# Tuning an antibody against a GNAT acetyltransferase

The target is a GNAT family acetyltransferase from an unclassified Geomicrobium: MKMTPIHNEDENEVITFLLASTWPFHRSVSSSDEEYRKVFQSFYMNRNNQAFWIENDAEKVGLLVIEDINDDIPFIDMRLAERFRGQGLGKQCLHWATDYIFQLPQKKYRIEGHTKVANIAMRKTFHACGYVKEGYFRDAWENSDGSLEDCLCYAFIRRDWGKDTPTPLPVDELPF

The starting antibody Fv, with heavy (HC) and light (LC) chains each numbered sequentially: VH: EVQLQQSGPELVQPGASVKISCKTSGYTFTNYSMHWVKQSHGKSLEWIGGIFLLINFISYKQSFKDKATLTVDKSSSTAYMELNSLTSEDSAVYYCATTELDYWGQGTLVTVSA VL: DILLTQSPAILSVSPGERVSFSCRASQSVSNDLHWFQQRINGSPRLLIEYASYLASGIPSRFSGSGSGTDFTLTINSVESEDIADYYCQQDYTFPWTFGSGTKLEIK

The two are predicted to dock like this:
């Protein structure tokens, strides 16, 4: 598995990739070329983000974006084309992204990822990579039709990096 | 199990170069950084630099920028440090260590004959 | 470069005594201060990471405290196997730096 940086000249290829699948669990989903061109500039080429092609066996299978890469707490956005889902590629990508972020010259201490409660595959991926479920956010995800869904926050802290077991959350030990 | 195996002791003449190897096993070599540390006899530890493979980044302590060159061979999971223009002040034990210095090699003694 | 000043240079104690090692940074390193043990003819060994967290396999008689500029390593009850040099190290910013070390001797 290889991650290849996305540059501005990749715009048409990225849009073609986005139009070729459905994305039930992601923000900024559209069926129009024009709207995806806006997303490409505002999200994939955003100066505070770093975007990559996810490549497997010389094939572009997905997109990885590290959001807020210049800030203290980066976020991970990851998507795989429909035919490549459910094959363990998400776990490999998330491991790579975690290792990449913690090796940046500007030291990071925490990584976050948000996903819909209904996104079982992504929740399993976070769990398998040692990310800890730290938050449940009611009505936190607005779909394109205006409906609201619950969202989960998973996080990985630097102190757990290279360790077998995540640091436990003491939430049950707090009175409120 | 993470293991770092360094090349054996070097006895060299002033002005020569030496290349120290650090062969790794038990982890995915290309996903992590490798660091080199100098320890002169009776003195403290001194960080020389680190090579961060995943981000294509190398950092050196300023005093070593013209002395040391860090490289890797990804196919053999081996890191290298080359020391050039050796003087008696370069006589030391040199260690390789993994990301955040949590695993260390056994050390390589370099003796520059004066 | 961040200077780490360790004191004292030598600690000489009897078995079972409590001993403390000091490390002072020339500027804040947040919690990015780590402690290493080096026995005679051995490689450095990570003891404490992030000022206060015991590394894997390290006995509970070791502990660390502090943040910012002032850090302490403590051995609650010294054992003969603790004869070693002890170093603090910061990786808050490049270049990474080590303290000058404190030698622990057992009477």
């Amino acid at each position: 598995m290889k991650m290849t940086p996305i540059h501005n000249e990749d715009e048409n290829e990225v849009i073609t990739f986005l139009l070729a699948s459905t994305w039930p669990f992601h923000r900024s989903v559209s069926s129009s070329d024009e709207e995806y061109r806006k997303v490409f500039q505002s999200f994939y080429m955003n100066r505070n983000n770093q975007a990559f092609w996810i490549e497997n066996d010389a094939e572009k299978v997905g997109l990885l974006v590290i959001e807020d890469i210049n800030d203290d707490i980066p976020f991970i956005d990851m998507r795989l084309a429909e035919r490549f889902r459910g094959q363990g590629l998400g776990k490999q990508c998330l491991h790579w992204a975690t290792d990449y972020i913690f090796q940046l010259p500007q030291k990071k201490y925490r990584i976050e990822g948000h996903t819909k409660v209904a996104n079982i595959a992504m929740r399993k991926t976070f769990h398998a990579c040692g990310y800890v479920k730290e938050g449940y956010f009611r009505d936190a995800w607005e779909n394109s039709d205006g409906s609201l869904e619950d969202c989960l926050c998973y996080a990985f802290i630097r102190r757990d990096w290279g360790k077998d077991t995540p640091t436990p959350l003491p939430v049950d030990e707090l009175p409120f | 199990e993470v293991q770092l195996q360094q090349s054996g002791p070097e006895l060299v003449q002033p002005g020569a170069s030496v290349k120290i190897s650090c062969k790794t096993s038990g982890y995915t070599f290309t996903n992590y950084s490798m660091h080199w540390v100098k320890q002169s006899h009776g003195k403290s530890l001194e960080w020389i630099g680190g090579i961060f493979l995943l981000i294509n980044f190398i950092s050196y302590k300023q005093s070593f920028k013209d002395k040391a060159t860090l490289t890797v061979d990804k196919s053999s999971s081996t890191a290298y440090m080359e020391l050039n223009s050796l003087t008696s002040e370069d006589s030391a034990v040199y260690y390789c260590a993994t990301t955040e210095l949590d695993y260390w090699g056994q050390g390589t003694l370099v003796t520059v004959s004066a | 470069d961040i200077l780490l000043t360790q004191s004292p240079a030598i600690l000489s104690v009897s078995p079972g005594e409590r001993v403390s090692f000091s490390c002072r940074a020339s500027q804040s390193v947040s919690n990015d201060l780590h402690w290493f043990q080096q026995r005679i003819n051995g490689s450095p060994r990570l003891l404490i990471e992030y000022a206060s967290y015991l590394a894997s396999g390290i006995p509970s008689r070791f502990s660390g405290s502090g943040s910012g500029t002032d850090f302490t390593l403590t051995i609650n009850s010294v054992e003969s196997e603790d004869i070693a040099d002890y170093y603090c190290q910061q990786d808050y910013t490049f270049p990474w730096t080590f303290g000058s070390g404190t030698k622990l001797e057992i009477k």

Every structure and change in binding described here is computed, and none is measured.

## The heavy chain around target Gln103 and Trp161

The first candidate is HC p.Phe52Tyr/p.Asp102Arg. HC Phe52 only grazes the target's Gln103, and HC Asp102 has no lasting contact. (Binder residues carry HC or LC throughout; the rest belong to the target.) Swapping in the pair is predicted to leave the antibody about as good a binder, so the starting design remains the current lead.

HC Tyr52 rests against Gln103, and HC Arg102 hydrogen-bonds to the Trp161 backbone but brings its positive charge near Lys163. Hydrogen bonds also shift in the first heavy-chain loop, CDR-H1, and the gains and losses may simply cancel.

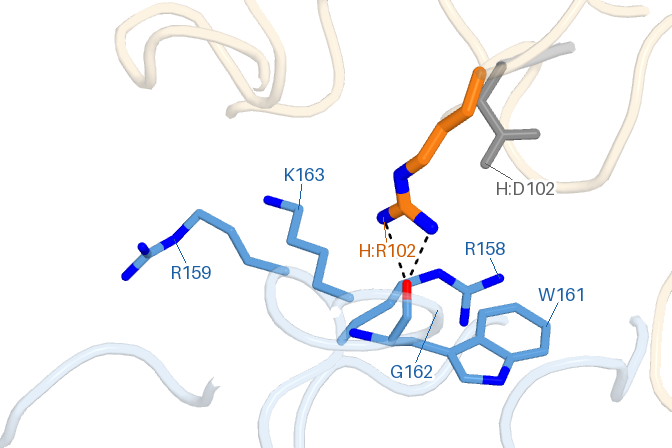
HC p.Asp102Arg near Trp161, Gly162 and Lys163, with the old side chain gray, the new one orange and target residues blue. Only one of the repeated predictions is pictured each time, with dashes for its possible hydrogen bonds; the description keeps to bonds found in a majority of the models.

Next comes HC p.Asn31Ser/p.Leu53Ile. HC Asn31 makes a backbone hydrogen bond to Gln103, while HC Leu53 has no regular partner. This variant is thought to be better able to bind the target, and it becomes the current lead.

HC Ser31 keeps the backbone bond and offers its hydroxyl to Asp99, which loses its contacts with HC Tyr32. HC Ile53 and HC Thr30 gain backbone bonds to Gln103 as HC Ser33 gives one up. The loops seem to fit better around this glutamine, though neither mutation can claim the credit alone.

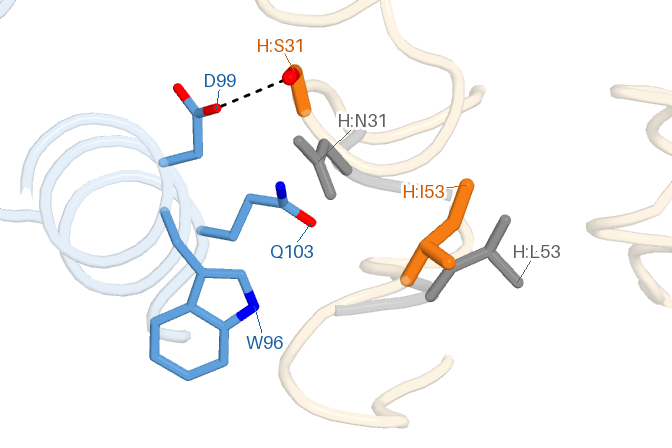
HC p.Asn31Ser/p.Leu53Ile beside Trp96, Asp99 and Gln103.

HC p.Tyr32Thr replaces a CDR-H1 ring that lies against Trp161 and Gly162. The predicted binding outlook is negative, and the current lead stands.

HC Thr32 merely brushes Gln103, and the bond from HC Ser31 to Asp99 disappears. Threonine is probably too short to reach the tryptophan, and the ring may also help hold its neighbor in place.

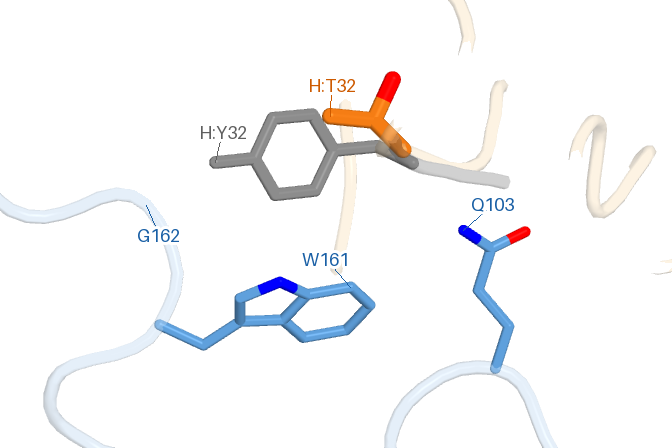
HC p.Tyr32Thr with Gln103, Trp161 and Gly162.

HC p.Thr30Ser trims a methyl group from a residue whose backbone bonds to Gln103. Our model suggests that this leaves recognition of the target about the same, so HC Thr30 stays.

Serine makes the same backbone bond, and the methyl appears to contribute little.

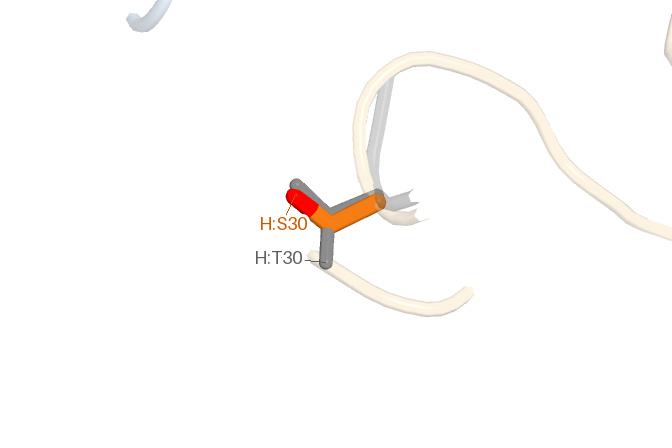
HC p.Thr30Ser, with no target residue near enough to be drawn.

HC p.Thr30Lys/p.Ser31Ala changes two residues with backbone bonds to Gln103, the second of which also bonds to Asp99. Following these mutations, the target is expected to be bound far less well than by the current lead, which is kept.

HC Lys30 hardly reaches Gln103. HC Ala31 retains its backbone bond but, lacking a hydroxyl, can only lean on Asp99. Either lost hydrogen bond could explain the drop.

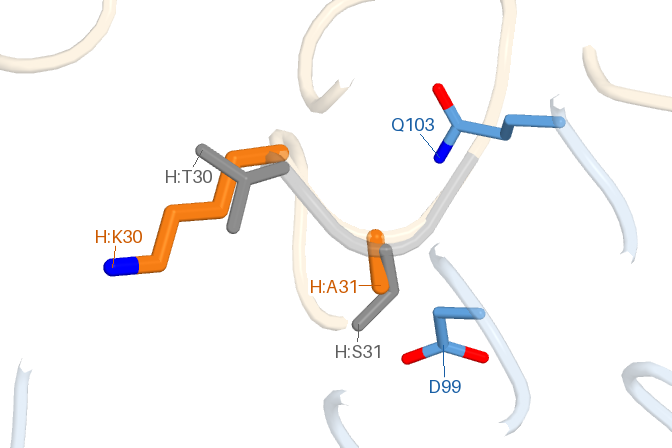
HC p.Thr30Lys/p.Ser31Ala next to Asp99 and Gln103.

In HC p.Ser33Pro/p.Thr99Asn, the outgoing serine skims Gln103, and the threonine, in CDR-H3, sits against Trp161. If we introduce both, the prediction is tighter binding, making this the current lead.

HC Pro33 nestles against Gln103 and Trp161. HC Asn99 only grazes Trp161 and Gly162, but HC Glu100 now presses on the tryptophan. Proline plausibly supplies nonpolar surface and stiffens the loop, although its effect cannot be separated from the asparagine's.

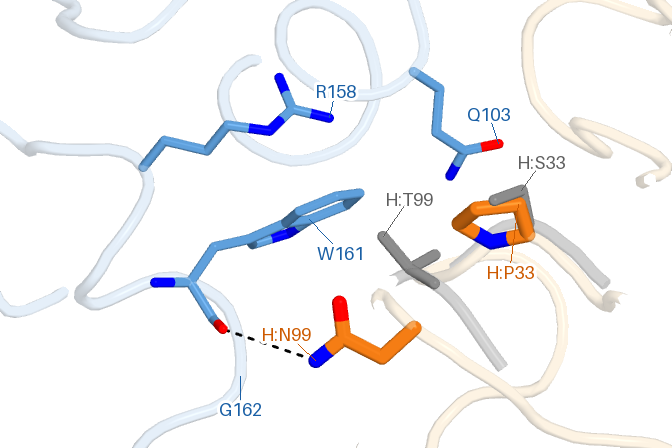
HC p.Ser33Pro/p.Thr99Asn among Gln103, Arg158, Trp161 and Gly162.

HC p.Tyr32His returns to the ring that covers Trp161 and Gly162. Swapping in histidine is predicted to make the antibody a stronger binder, and the mutation joins the current lead.

HC His32 keeps the Trp161 contact and lets go of Gly162. Set beside the threonine result, this suggests that a flat ring against the tryptophan matters. The contacts do not explain why the smaller ring does better.

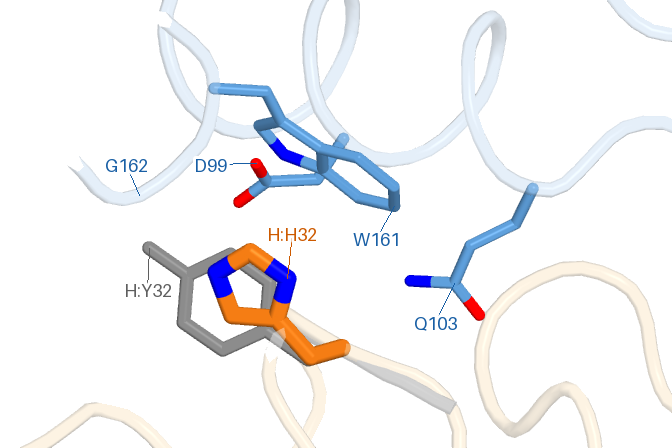
HC p.Tyr32His with Asp99, Gln103, Trp161 and Gly162.

## CDR-H2 and the target helix

HC p.Leu54Gly/p.Asn99Ile alters a leucine that lies across Trp96, Asp99, Tyr100 and Gln103 on a target helix, along with the asparagine at the edge of Trp161 and Gly162. This variant is thought to be much less able to bind, and it is set aside.

HC Gly54 keeps only a backbone bond to Gln103, and HC Ile99 finds no stable partner. HC Ile53 loses its bond to Gln103, and HC Glu100 its salt bridge to Arg158. Uncovering the helix's aromatic patch is a likely cost, but the CDR-H3 change may share the blame.

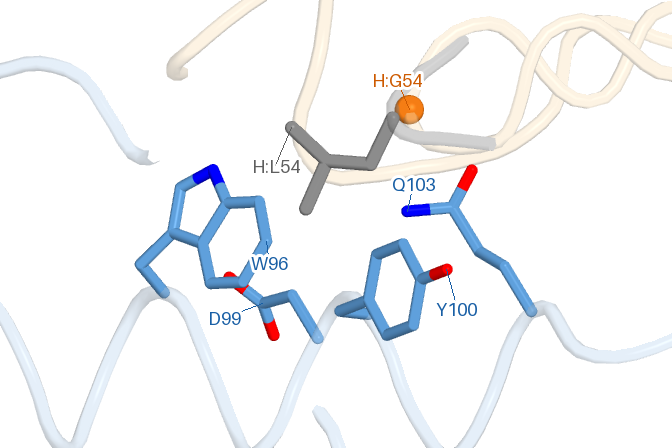
HC p.Leu54Gly facing Trp96, Asp99, Tyr100 and Gln103.

HC p.Phe52Thr / LC p.Phe94Leu removes two rings, the first now resting on Gln103 and the second just brushing Pro105. The modelled outlook for binding is strongly negative, so both phenylalanines stay.

HC Thr52 still meets Gln103, but HC Ile55 no longer does, and LC Leu94 drops out of contact. These modest changes do not explain so large a fall. The rings may be supporting the loops around them.

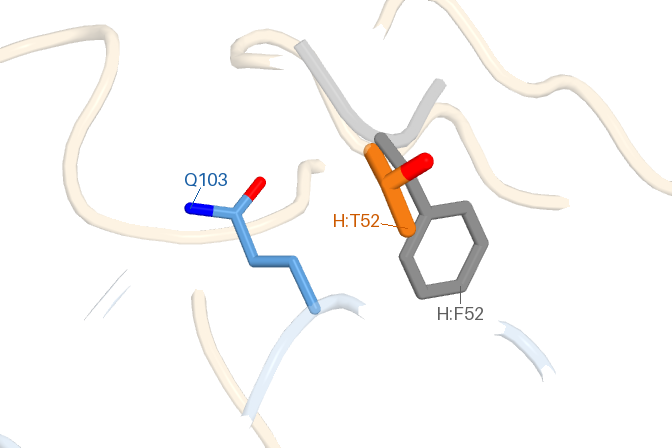
HC p.Phe52Thr beside Gln103.

HC p.Ile55Asp/p.Phe57His puts polar residues in two hydrophobic positions. HC Ile55 contacts Tyr100, Gln103, Leu104 and Pro105 where the helix ends, and HC Phe57 lies on Pro105. Our model suggests that the pair severely hinders recognition, and the current lead is unchanged.

HC His57 still covers Pro105, but HC Asp55 scarcely touches it or Gln103. The backbone bonds from HC Ile53 and HC Leu54 to Gln103 also break. A carboxylate is costly to bury against a mostly nonpolar surface, which makes aspartate the likelier culprit.

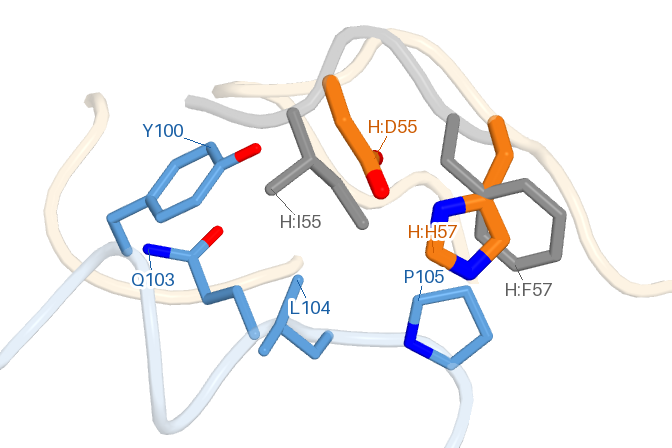
HC p.Ile55Asp/p.Phe57His with Tyr100, Gln103, Leu104 and Pro105.

## The light chain and the target's basic residues

HC p.Ser31Tyr / LC p.Glu49Met replaces the serine bonded to Asp99 and Gln103, plus a framework glutamate that forms a salt bridge with Lys163. Following the change, the target is predicted to be bound far more weakly, and neither mutation is kept.

HC Tyr31 spreads over His95, Trp96 and Asp99 but makes no hydrogen bond to the aspartate, and HC Thr30 loses its bond to Gln103. LC Met49 touches Lys163, whose salt bridge passes to HC Asp102. The added surface apparently fails to compensate for the original polar pairings.

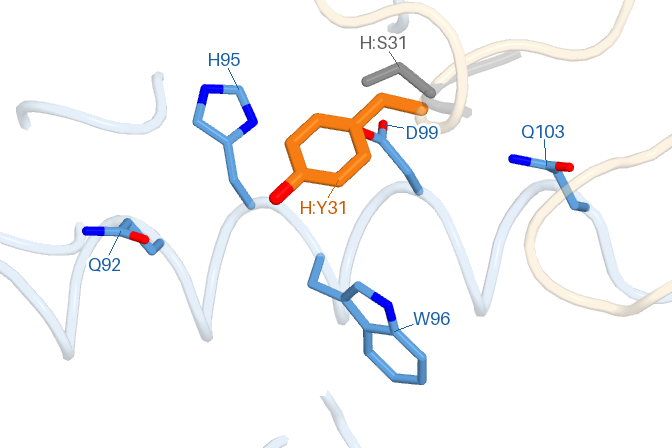
HC p.Ser31Tyr near Gln92, His95, Trp96, Asp99 and Gln103.

LC p.Asp32Leu/p.Tyr50Asp moves a negative charge between loops. LC Asp32 has a salt bridge with Lys107 and a hydrogen bond to Tyr109, while LC Tyr50 lies along Arg159. If we introduce the pair, we expect looser binding, so the current lead holds.

LC Asp50 gains a salt bridge to Arg159, but LC Leu32 only rests on Lys107 and leaves Tyr109 behind. The new ion pair seems not to repay the lost polar bonds and ring contact.

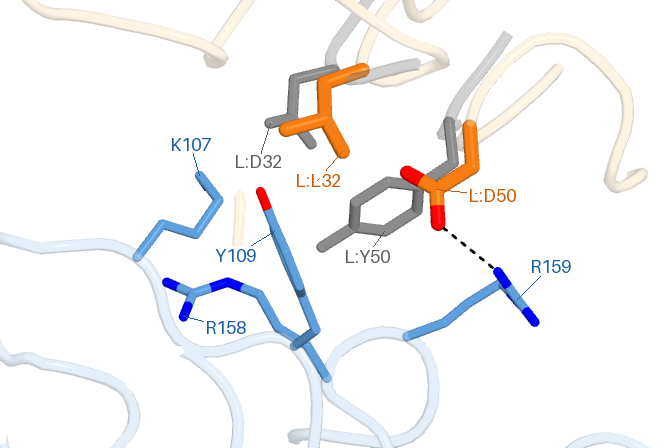
LC p.Asp32Leu/p.Tyr50Asp with Lys107, Tyr109, Arg158 and Arg159.

## The helix and the Lys163 loop together

HC p.Phe52Tyr/p.Ile55Thr/p.Asp102Arg combines the opening pair with a new residue at the helix end. HC Phe52 contacts Gln103, HC Ile55 spans Tyr100, Gln103, Leu104 and Pro105, and HC Asp102 has no consistent partner. Swapping in all three is computed to give a stronger binder, which becomes the current lead.

HC Thr55 gives up Pro105, keeps the other contacts and adds a hydrogen bond to the Gln103 backbone. Unlike aspartate, threonine offers an uncharged donor on a branched shape resembling isoleucine. HC Tyr52 stays on Gln103, and HC Arg102 again bonds to the Trp161 backbone, touching Lys163 despite their like charges. Threonine is a tempting explanation, but the background has changed since the pair was first tried.

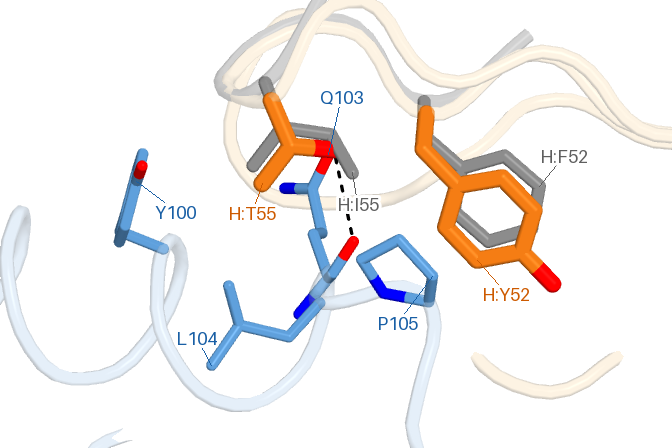
HC p.Phe52Tyr/p.Ile55Thr beside Tyr100, Gln103, Leu104 and Pro105.

HC p.Leu54Trp / LC p.Glu49Trp enlarges both the leucine covering the helix and the glutamate paired with Lys163. This variant is thought to be far less able to bind, and it is not adopted.

HC Trp54 reaches the same residues as leucine, so its bulk brings no new partners. LC Trp49 lies against Lys163 without balancing its charge, and the bond from HC Arg102 moves to the Gly162 backbone. The missing salt bridge is a plausible cause, as with methionine here, though crowding at the helix could contribute.

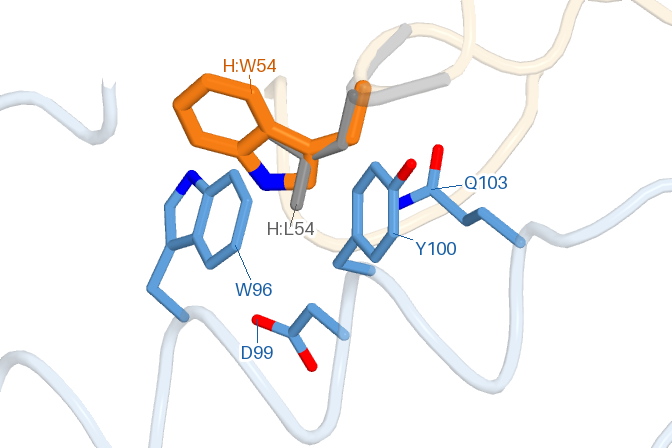
HC p.Leu54Trp facing Trp96, Asp99, Tyr100 and Gln103.

## What the target wants from a binder

The best design carries HC p.Asn31Ser/p.Tyr32His/p.Ser33Pro/p.Phe52Tyr/p.Leu53Ile/p.Ile55Thr/p.Thr99Asn/p.Asp102Arg with the original light chain. It is predicted to bind far better than the start, with a confidently modelled interface.

Its sequence is: VH: EVQLQQSGPELVQPGASVKISCKTSGYTFTSHPMHWVKQSHGKSLEWIGGIYILTNFISYKQSFKDKATLTVDKSSSTAYMELNSLTSEDSAVYYCATNELRYWGQGTLVTVSA VL: DILLTQSPAILSVSPGERVSFSCRASQSVSNDLHWFQQRINGSPRLLIEYASYLASGIPSRFSGSGSGTDFTLTINSVESEDIADYYCQQDYTFPWTFGSGTKLEIK

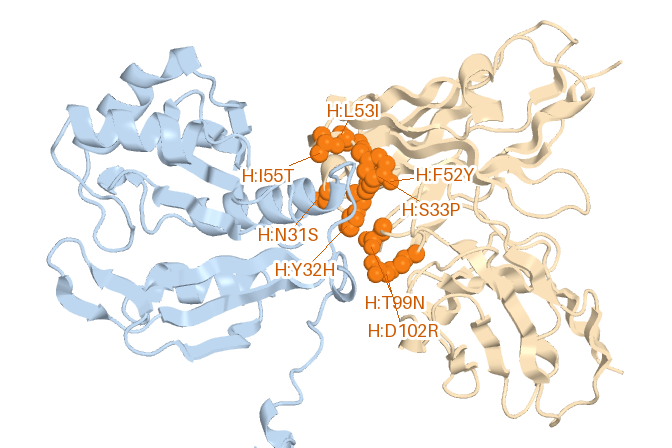
The whole final complex, with the target pale blue, the binder pale orange and side chains that differ from the start as orange spheres.

The predictions favor a close fit around Gln103, which bonds to the backbone at HC 30, 31, 53 and 54. That fit goes with threonine or serine at HC 30, a small hydroxyl for Asp99 at HC 31, and an aromatic ring at HC 52. Along the helix and its exit, they favor leucine at HC 54, an uncharged branched residue at HC 55 and phenylalanine at HC 57. Trp161 is best served by a ring at HC 32, preferably histidine, with HC Pro33 alongside.

The basic residues appear to want their acidic partners kept: LC Asp32 and LC Asp91 for Lys107, LC Glu49 for Lys163, and HC Glu100 for Arg158. LC Tyr50 and LC Tyr53 cover Arg159.

The predictions argue against removing the ring at HC 32. They also caution against charge at HC 30 or 55, glycine or tryptophan at HC 54, and trading polar bonds for hydrophobic bulk, although those lessons come from paired mutations and are less certain.